Mutations in a minibinder against a DUF600 family protein

The target was a DUF600 family protein from Thalassolituus maritimus.

Target sequence: MVNMSLTVDQIYEKIADNIVSSIDQKWEAAFIDFLYFGDAAEYKGTYIPEDGSEKTEFKVGYKNYKLLKELNLLTSTTQEPWNHARYVLSHNGEFSVTFEWDQDLTDEIEANS

Starting binder sequence: QVLDRFVLFREGPDGPPRFIRPAELSEEGVPFSIERLDDDVYEVTIVSPDGRARVERVLELLRQ

The two are predicted to dock like this:
Amino acid sequence: MVNMSLTVDQIYEKIADNIVSSIDQKWEAAFIDFLYFGDAAEYKGTYIPEDGSEKTEFKVGYKNYKLLKELNLLTSTTQEPWNHARYVLSHNGEFSVTFEWDQDLTDEIEANS
Amino acid sequence: QVLDRFVLFREGPDGPPRFIRPAELSEEGVPFSIERLDDDVYEVTIVSPDGRARVERVLELLRQ
Repeated sequence: MVNMSLTVDQIYEKIADNIVSSIDQKWEAAFIDFLYFGDAAEYKGTYIPEDGSEKTEFKVGYKNYKLLKELNLLTSTTQEPWNHARYVLSHNGEFSVTFEWDQDLTDEIEANS
Repeated sequence: QVLDRFVLFREGPDGPPRFIRPAELSEEGVPFSIERLDDDVYEVTIVSPDGRARVERVLELLRQ
């Protein structure tokens, strides 16, 4: 078998595994916001601790960047483009992903081109 | 070098995005770090002045 690429479902599962391994306390929900610019990306990871303390950051890291970049290549099209993905993982292992087009980001990129 | 490339910066969770060069971050006193992840890939981490927030950004240097 010579297929070197991941499916969308495999990407989602790998991101979930990475989030679980990246947070060292009990948590209720975890989030990754990923902004993609083509030759660069910005990302931020946060989670809600189960003990009621404030929303806390975790390191998203290059491993998740690679997965989210691949996700962009597989899912962003000229008909339905996105440059922002929000990945949400619940403590029970359920996840959801939202894709958005951030026009403010696009405008800033074009202004700096 | 990577230090001439722009880095996206937001001044808060709802702040507008701004491109700024790493040298400009230094001039403004904004703490940041740069890590090389691969030959043409860098991760820039910008930390809020209170040290409680971080934004990670990967810069891939495309052949120009």

All structures and binding effects here were computed rather than measured, so experiments might show something different.

Candidate 1. With V41W and V58W together, binding to the target probably deteriorated. In the starting design, binder V41 lay against target Y62, while binder V58 paired its backbone with target A41 and rested on target Y43 and Y65. The variant could not be placed reliably. Tryptophan may have been too bulky for this tyrosine patch, though neither mutation could be blamed separately. The starting design remained the incumbent.

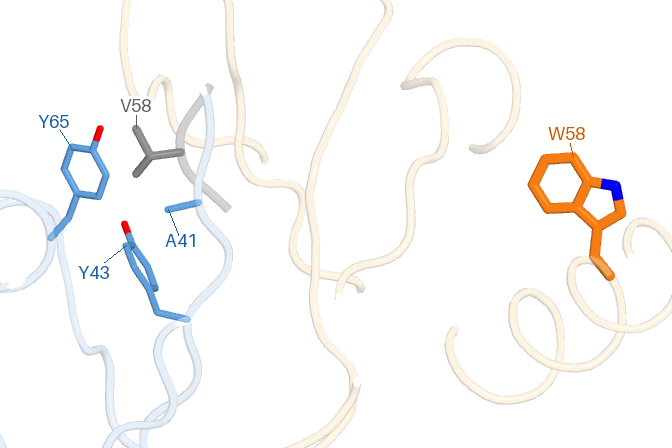
V58W overlaid on the earlier pose near target A41, Y43 and Y65, with the old side chain gray, the new one orange and target residues blue. These views use one predicted model apiece and draw its polar contacts as dashes; the text goes by what most predictions agree on, which may be fewer bonds.

Candidate 2. The E35W variant was predicted to be a weaker binder than the incumbent and was dropped. Binder E35, on strand 3, had only grazed target K59, yet no convincing complex emerged with tryptophan there. Losing a negative charge near that lysine may have mattered, but so faint a contact explained little.

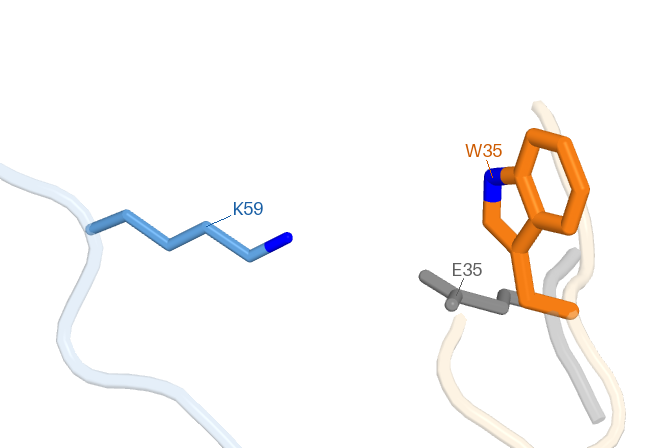
Binder mutation E35W beside target K59.

Candidate 3. The takeaway for R18H with F19H was that predicted binding deteriorated. On binder strand 2, R18 had just brushed target E108, whereas F19 lay across target E108, I109 and N112 and hydrogen-bonded to E108 through its backbone. The histidine variant had no dependable binding mode, which left the role of each mutation unresolved, and neither was kept.

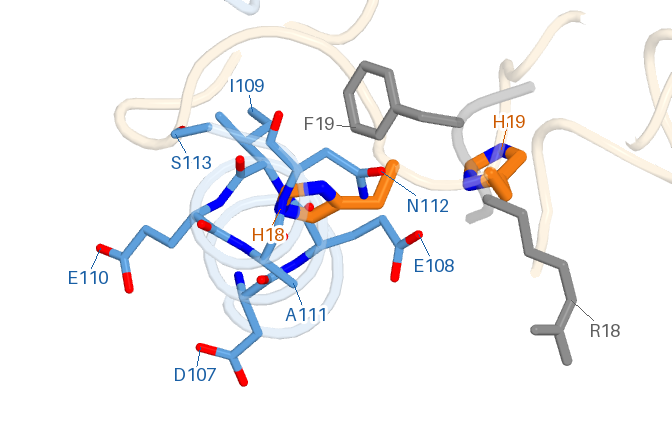
F19H and R18H overlaid on the earlier pose, along target residues D107 to S113.

Candidate 4. Next came V55S, and relative to the incumbent, modelled binding deteriorated. Binder V55, on strand 5, had leaned on target E42, and the serine variant found no well-defined position on the target. Serine offers less packing surface and favors strands less than valine, which may have been costly in this background. Valine stayed.

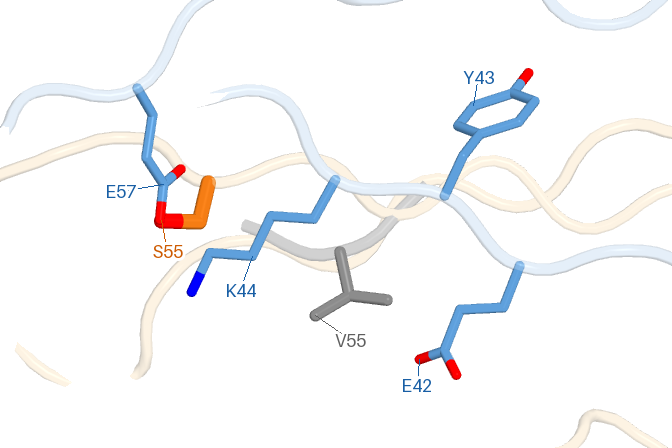
V55S superimposed on the earlier pose, with target E42, Y43, K44 and E57.

Candidate 5. Against the target, the E56A variant was predicted to perform on par with the incumbent. Binder E56 had paired its backbone with target Y43, touched target Y43 and K59, and hydrogen-bonded to the backbone of target V60 and G61. Alanine kept only the pairing and packing with Y43, and binder R57 slipped off target A41. The strand pairing apparently mattered more here than the glutamate's reach. The incumbent stood.

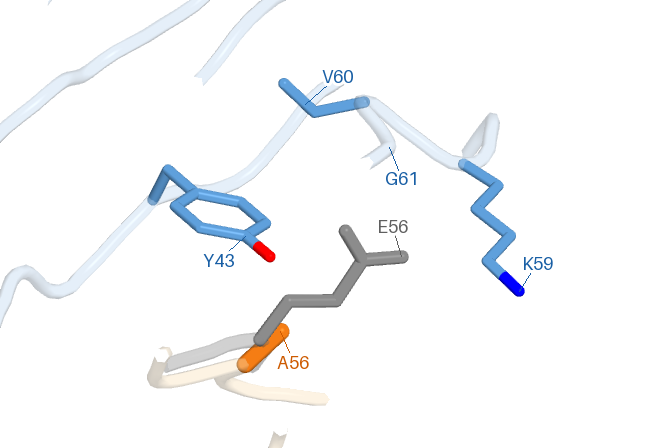
E56A among target Y43, K59, V60 and G61.

Candidate 6. What E56I did to predicted binding, relative to the incumbent, was essentially nothing. Like alanine, isoleucine held on to target Y43 and gave up the contacts with the neighboring loop. Binder R57 traded packing on target F37 for a salt bridge to target E42, while binder L8 and R54 lost their packing against target E42 and E57, respectively. The extra hydrophobic bulk seemed to buy nothing and was not adopted.

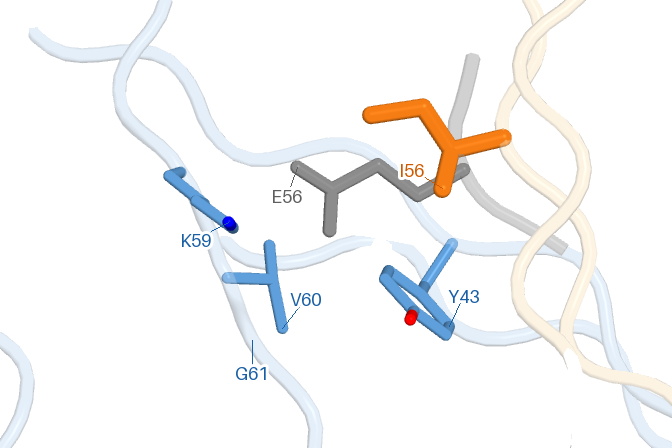
E56I with target Y43, K59, V60 and G61.

Candidate 7. For the variant combining L37M, D38L, E56D and V58I, binding probably deteriorated. Binder L37 had touched target Y62, binder D38 had no consistent partner, and binder E56 and V58 both paired with the target strand. With no trustworthy model of the new complex, the loss could not be traced to any one mutation, and the set was discarded.

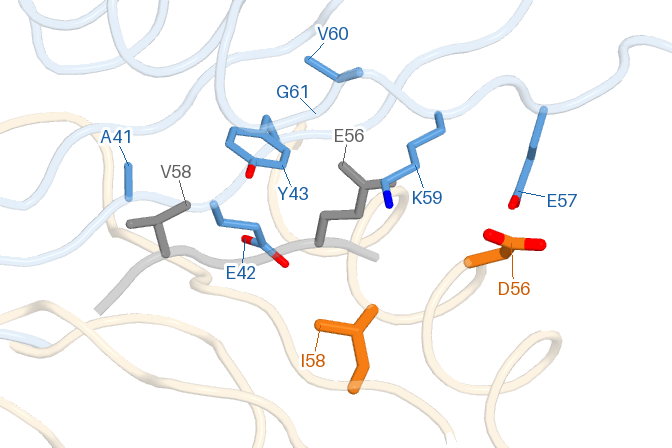
E56D and V58I overlaid on the earlier pose, with target A41 to Y43, E57 and K59 to G61.

Candidate 8. The V58M variant was a weaker predicted binder than the incumbent and was set aside. Binder V58 had fitted against target Y43 and Y65, whereas the methionine variant's placement was uncertain. A compact, beta-branched side chain may support the pairing with target A41 better than a long, flexible one.

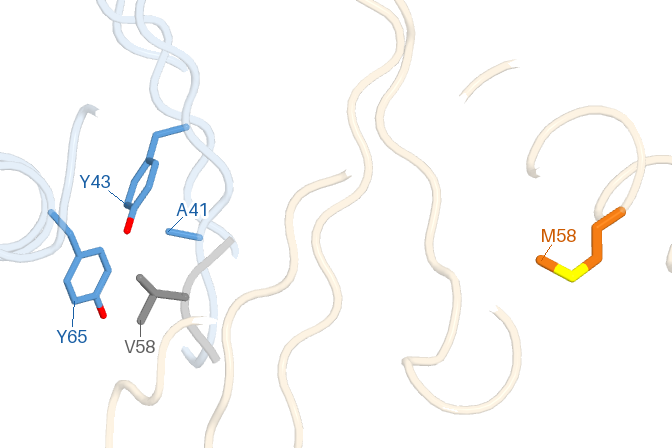
V58M laid onto the earlier pose beside target A41, Y43 and Y65.

Candidate 9. For F19M, the upshot was that computed binding held steady. Methionine preserved the backbone hydrogen bond to target E108 and the packing on target E108 and N112, but no longer reached I109. The salt bridges from binder R10 to target D102 and binder R52 to target E54 also went, as did the packing of binder R54 on target E57. Neither these contacts nor the aromatic ring seemed essential, but the incumbent stayed.

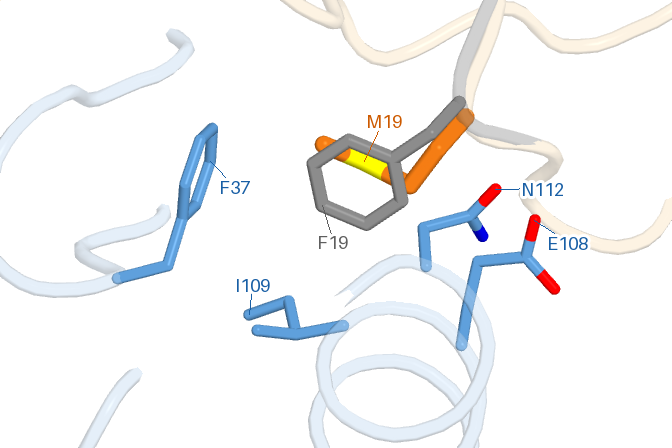
F19M near target F37, E108, I109 and N112.

Candidate 10. Then came E43N, for which predicted binding fell relative to the incumbent. Binder E43, on strand 4, had hydrogen-bonded to target Y43, and the variant gave no reliable complex. Asparagine is shorter and uncharged, so it may have lacked either the reach or the charge that suited this spot. Glutamate was retained.

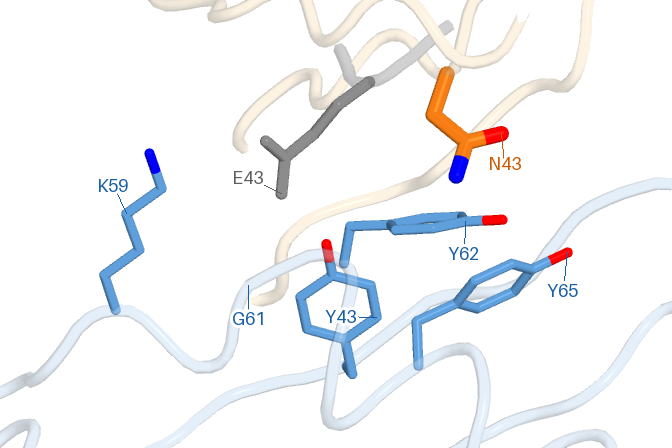
Binder mutation E43N with target Y43, K59, G61, Y62 and Y65.

Candidate 11. Against the target, the R18Y variant performed worse than the incumbent in the predictions and was not kept. Binder R18 had made only glancing contact with target E108, and the tyrosine variant could not be positioned with confidence. A positive charge may have helped near that acidic helix, but the contacts offered no clear explanation.

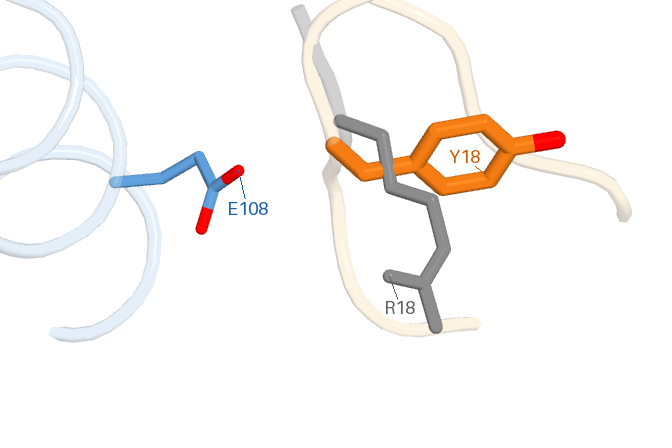
R18Y beside target E108.

Candidate 12. What L37V and R57F did to predicted binding was improve it. Binder R57 had touched target F37 and A41, and phenylalanine extended that footprint to target A40 and E42. Binder V37 stayed on target Y62, which binder D38 now both touched and hydrogen-bonded, and binder E56 gained packing on target V60. Some contacts with target D102, L105 and E108 were lost. Closer packing around the paired strands plausibly outweighed those losses, although neither mutation was tested alone. This candidate became the incumbent.

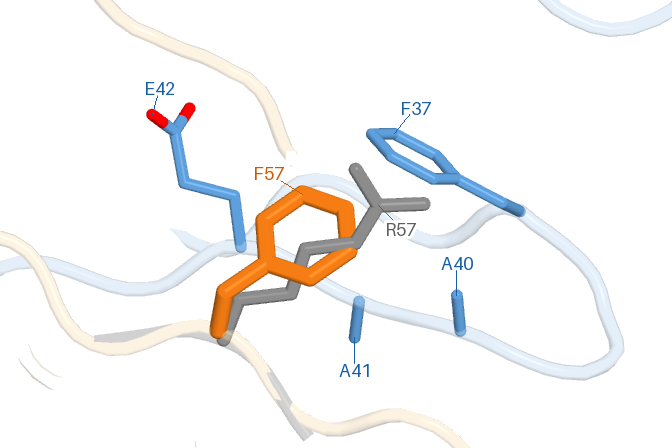
R57F with target F37, A40, A41 and E42.

Candidate 13. With F6L, F19V, R52S and V58I, binding to the target probably deteriorated. Binder L6 still touched target N112, binder S52 grazed target E57 as arginine had, and binder I58 reproduced valine's contacts. Binder V19 lost target I109 and binder E56 lost its packing on target V60, while binder L8 regained target L105. These modest shifts did not identify a cause, and the incumbent was unchanged.

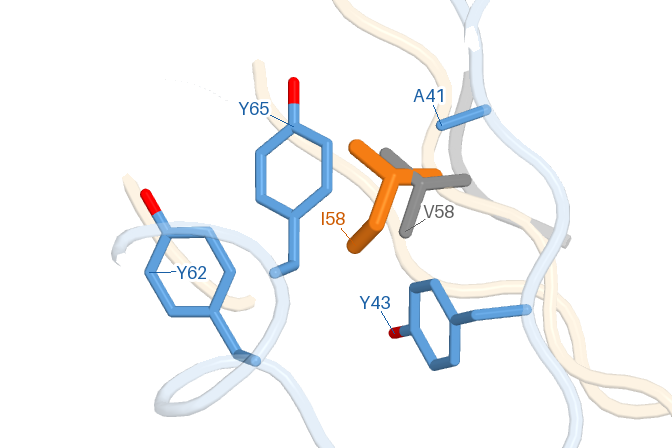
V58I among target A41, Y43, Y62 and Y65.

Candidate 14. The variant carrying L8K, R10Q, V58W and L62R was modelled as a weaker binder than the incumbent and was dropped. Binder L8 had rested against target E42, binder R10 had formed a salt bridge with it, and binder L62 had no regular contact. No credible complex emerged. Removing the bridge or crowding target Y43 and Y65 with tryptophan could each have hurt, but their effects were inseparable.

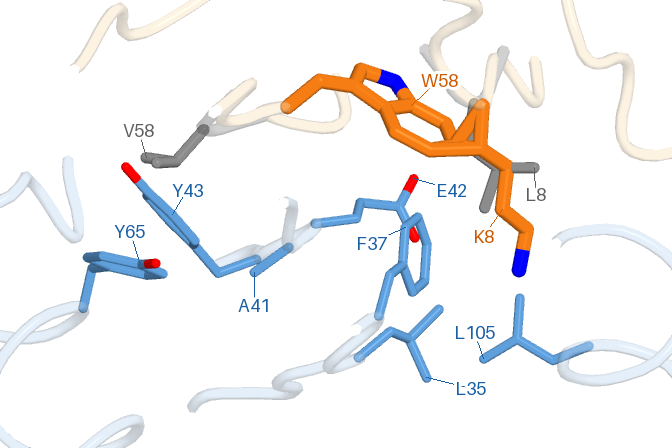
V58W and L8K overlaid on the earlier pose, with target L35, F37, A41, E42, Y43, Y65 and L105.

Candidate 15. The takeaway for R10K, A53I, V55S and V58I was that predicted binding improved. Binder I53 lay against target E57 and K59, where alanine had scarcely reached E57, and binder I58 added target Y62 to valine's contacts. New salt bridges joined binder R52 to target E57 and binder E56 to target K59. Against that, binder K10 lost the bridge to target E42, binder S55 only skimmed that glutamate, and binder R54 lost its backbone hydrogen bond to target E57. All four mutations were carried forward, though V55S had hurt alone and may simply have been compensated here.

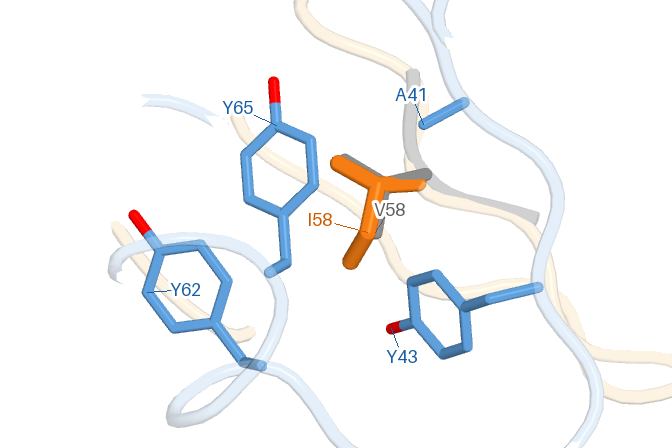
V58I beside target A41, Y43, Y62 and Y65.

Candidate 16. Next was the reversion K10R, and relative to the incumbent, computed binding improved. Lysine had lacked a steady partner, whereas arginine restored the salt bridge to target E42, probably helped by its longer reach and broad guanidinium group. Binder F57 also recovered packing on target F37, A40 and A41, while binder I58 left target Y62. The preceding gain had thus apparently come despite R10K, and arginine was kept.

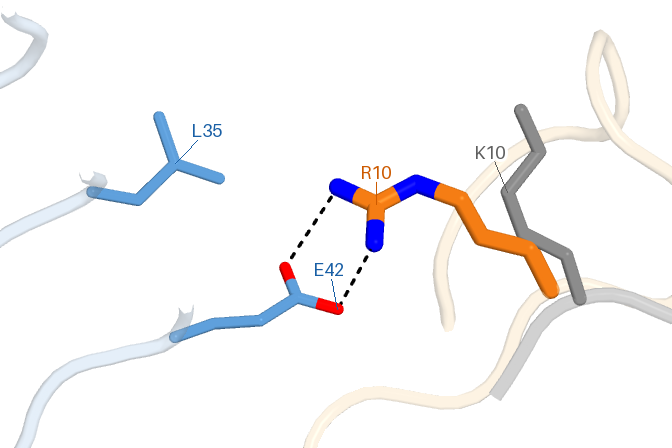
K10R with target L35 and E42.

Candidate 17. Against the target, the F19P variant was predicted to perform better than the incumbent, which it replaced. Proline stayed against target E108 and N112 but gave up I109, and binder F57 lost its packing on target F37, A40 and A41. The contacts therefore did not account for the gain. Proline may have stiffened this part of binder strand 2 in a favorable shape.

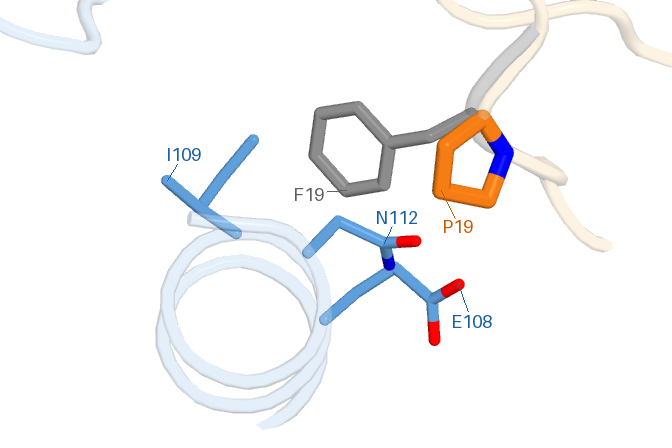
F19P alongside target E108, I109 and N112.

Candidate 18. What E56R did to predicted binding was reduce it sharply. Arginine kept the pairing and packing with target Y43, but put a positive charge beside target K59, where glutamate had made a salt bridge, and lost the hydrogen bonds to target V60 and G61. Binder R52 also lost its bridge to target E57, and binder I53 came away from target K59. Since alanine and isoleucine had been tolerated, albeit in the starting background, repulsion seemed the likeliest cause. Glutamate stayed.

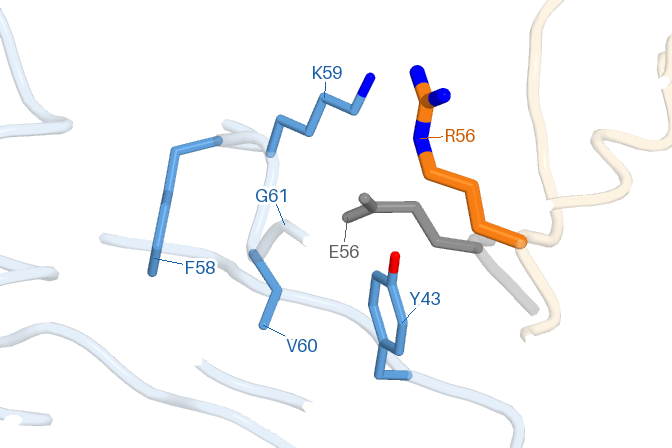
E56R among target Y43, F58, K59, V60 and G61.

Candidate 19. For the V41A variant, binding to the target probably deteriorated. Alanine on binder strand 4 still touched target Y62, as valine had, and binder I58 even gained contact with that ring, so no lost partner explained the result. Valine may have covered the tyrosine more fully or stabilized the binder's sheet. The mutation was not kept.

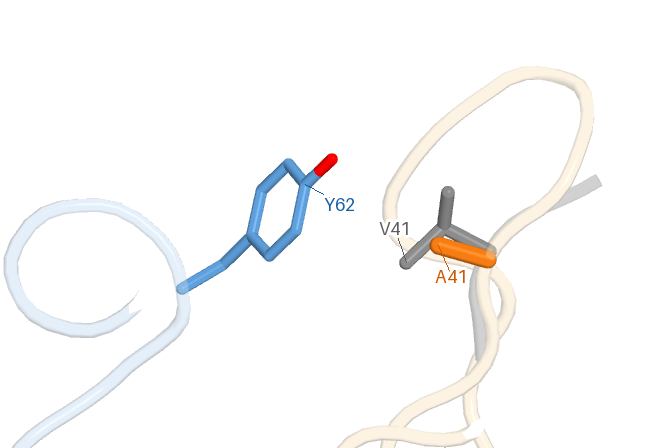
Binder mutation V41A beside target Y62.

The best design overall was candidate 17, which carried F19P, L37V, A53I, V55S, R57F and V58I. It was predicted to bind far better than the starting design, with a confidently modelled interface.

Final binder sequence: QVLDRFVLFREGPDGPPRPIRPAELSEEGVPFSIERVDDDVYEVTIVSPDGRIRSEFILELLRQ

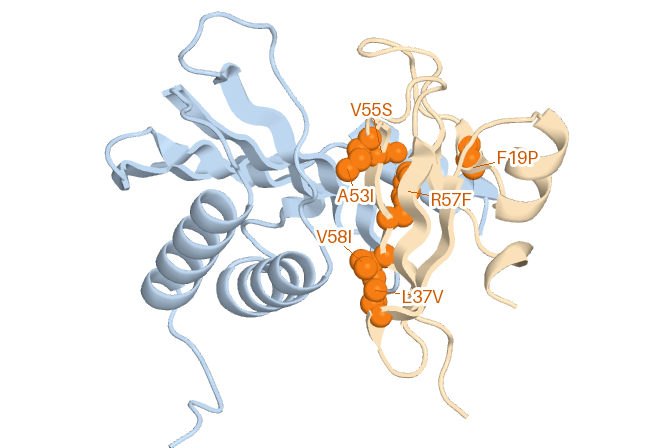
The whole final complex, with the target pale blue, the binder pale orange and the side chains that differ from the start as orange spheres.

The predictions favored a binder that extended the target's sheet, with the backbones of binder positions 56, 58 and 60 paired to target Y43, A41 and D39. Beside that pairing, target Y43, Y62 and Y65 suited medium-sized, branched hydrophobic residues: valine at binder 37 and 41, and valine or isoleucine at 58. Binder F57 and I53 added packing, though both arrived with other mutations and the phenylalanine's contacts varied between models. At binder 19, facing the target helix, proline did better than phenylalanine.

Around this core, the predictions favored complementary charges. Arginine at binder 10 engaged target E42 better than lysine did, binder R5 and R52 met target D39 and E57, binder E43 and E56 met target K59, and binder E60 met target K69. The clearest thing to avoid was a positive charge at binder 56. The predictions also argued against methionine at binder 58, alanine at 41, asparagine at 43, aromatic replacements for binder R18 or E35 and, less certainly, tryptophan against the target's tyrosine patch.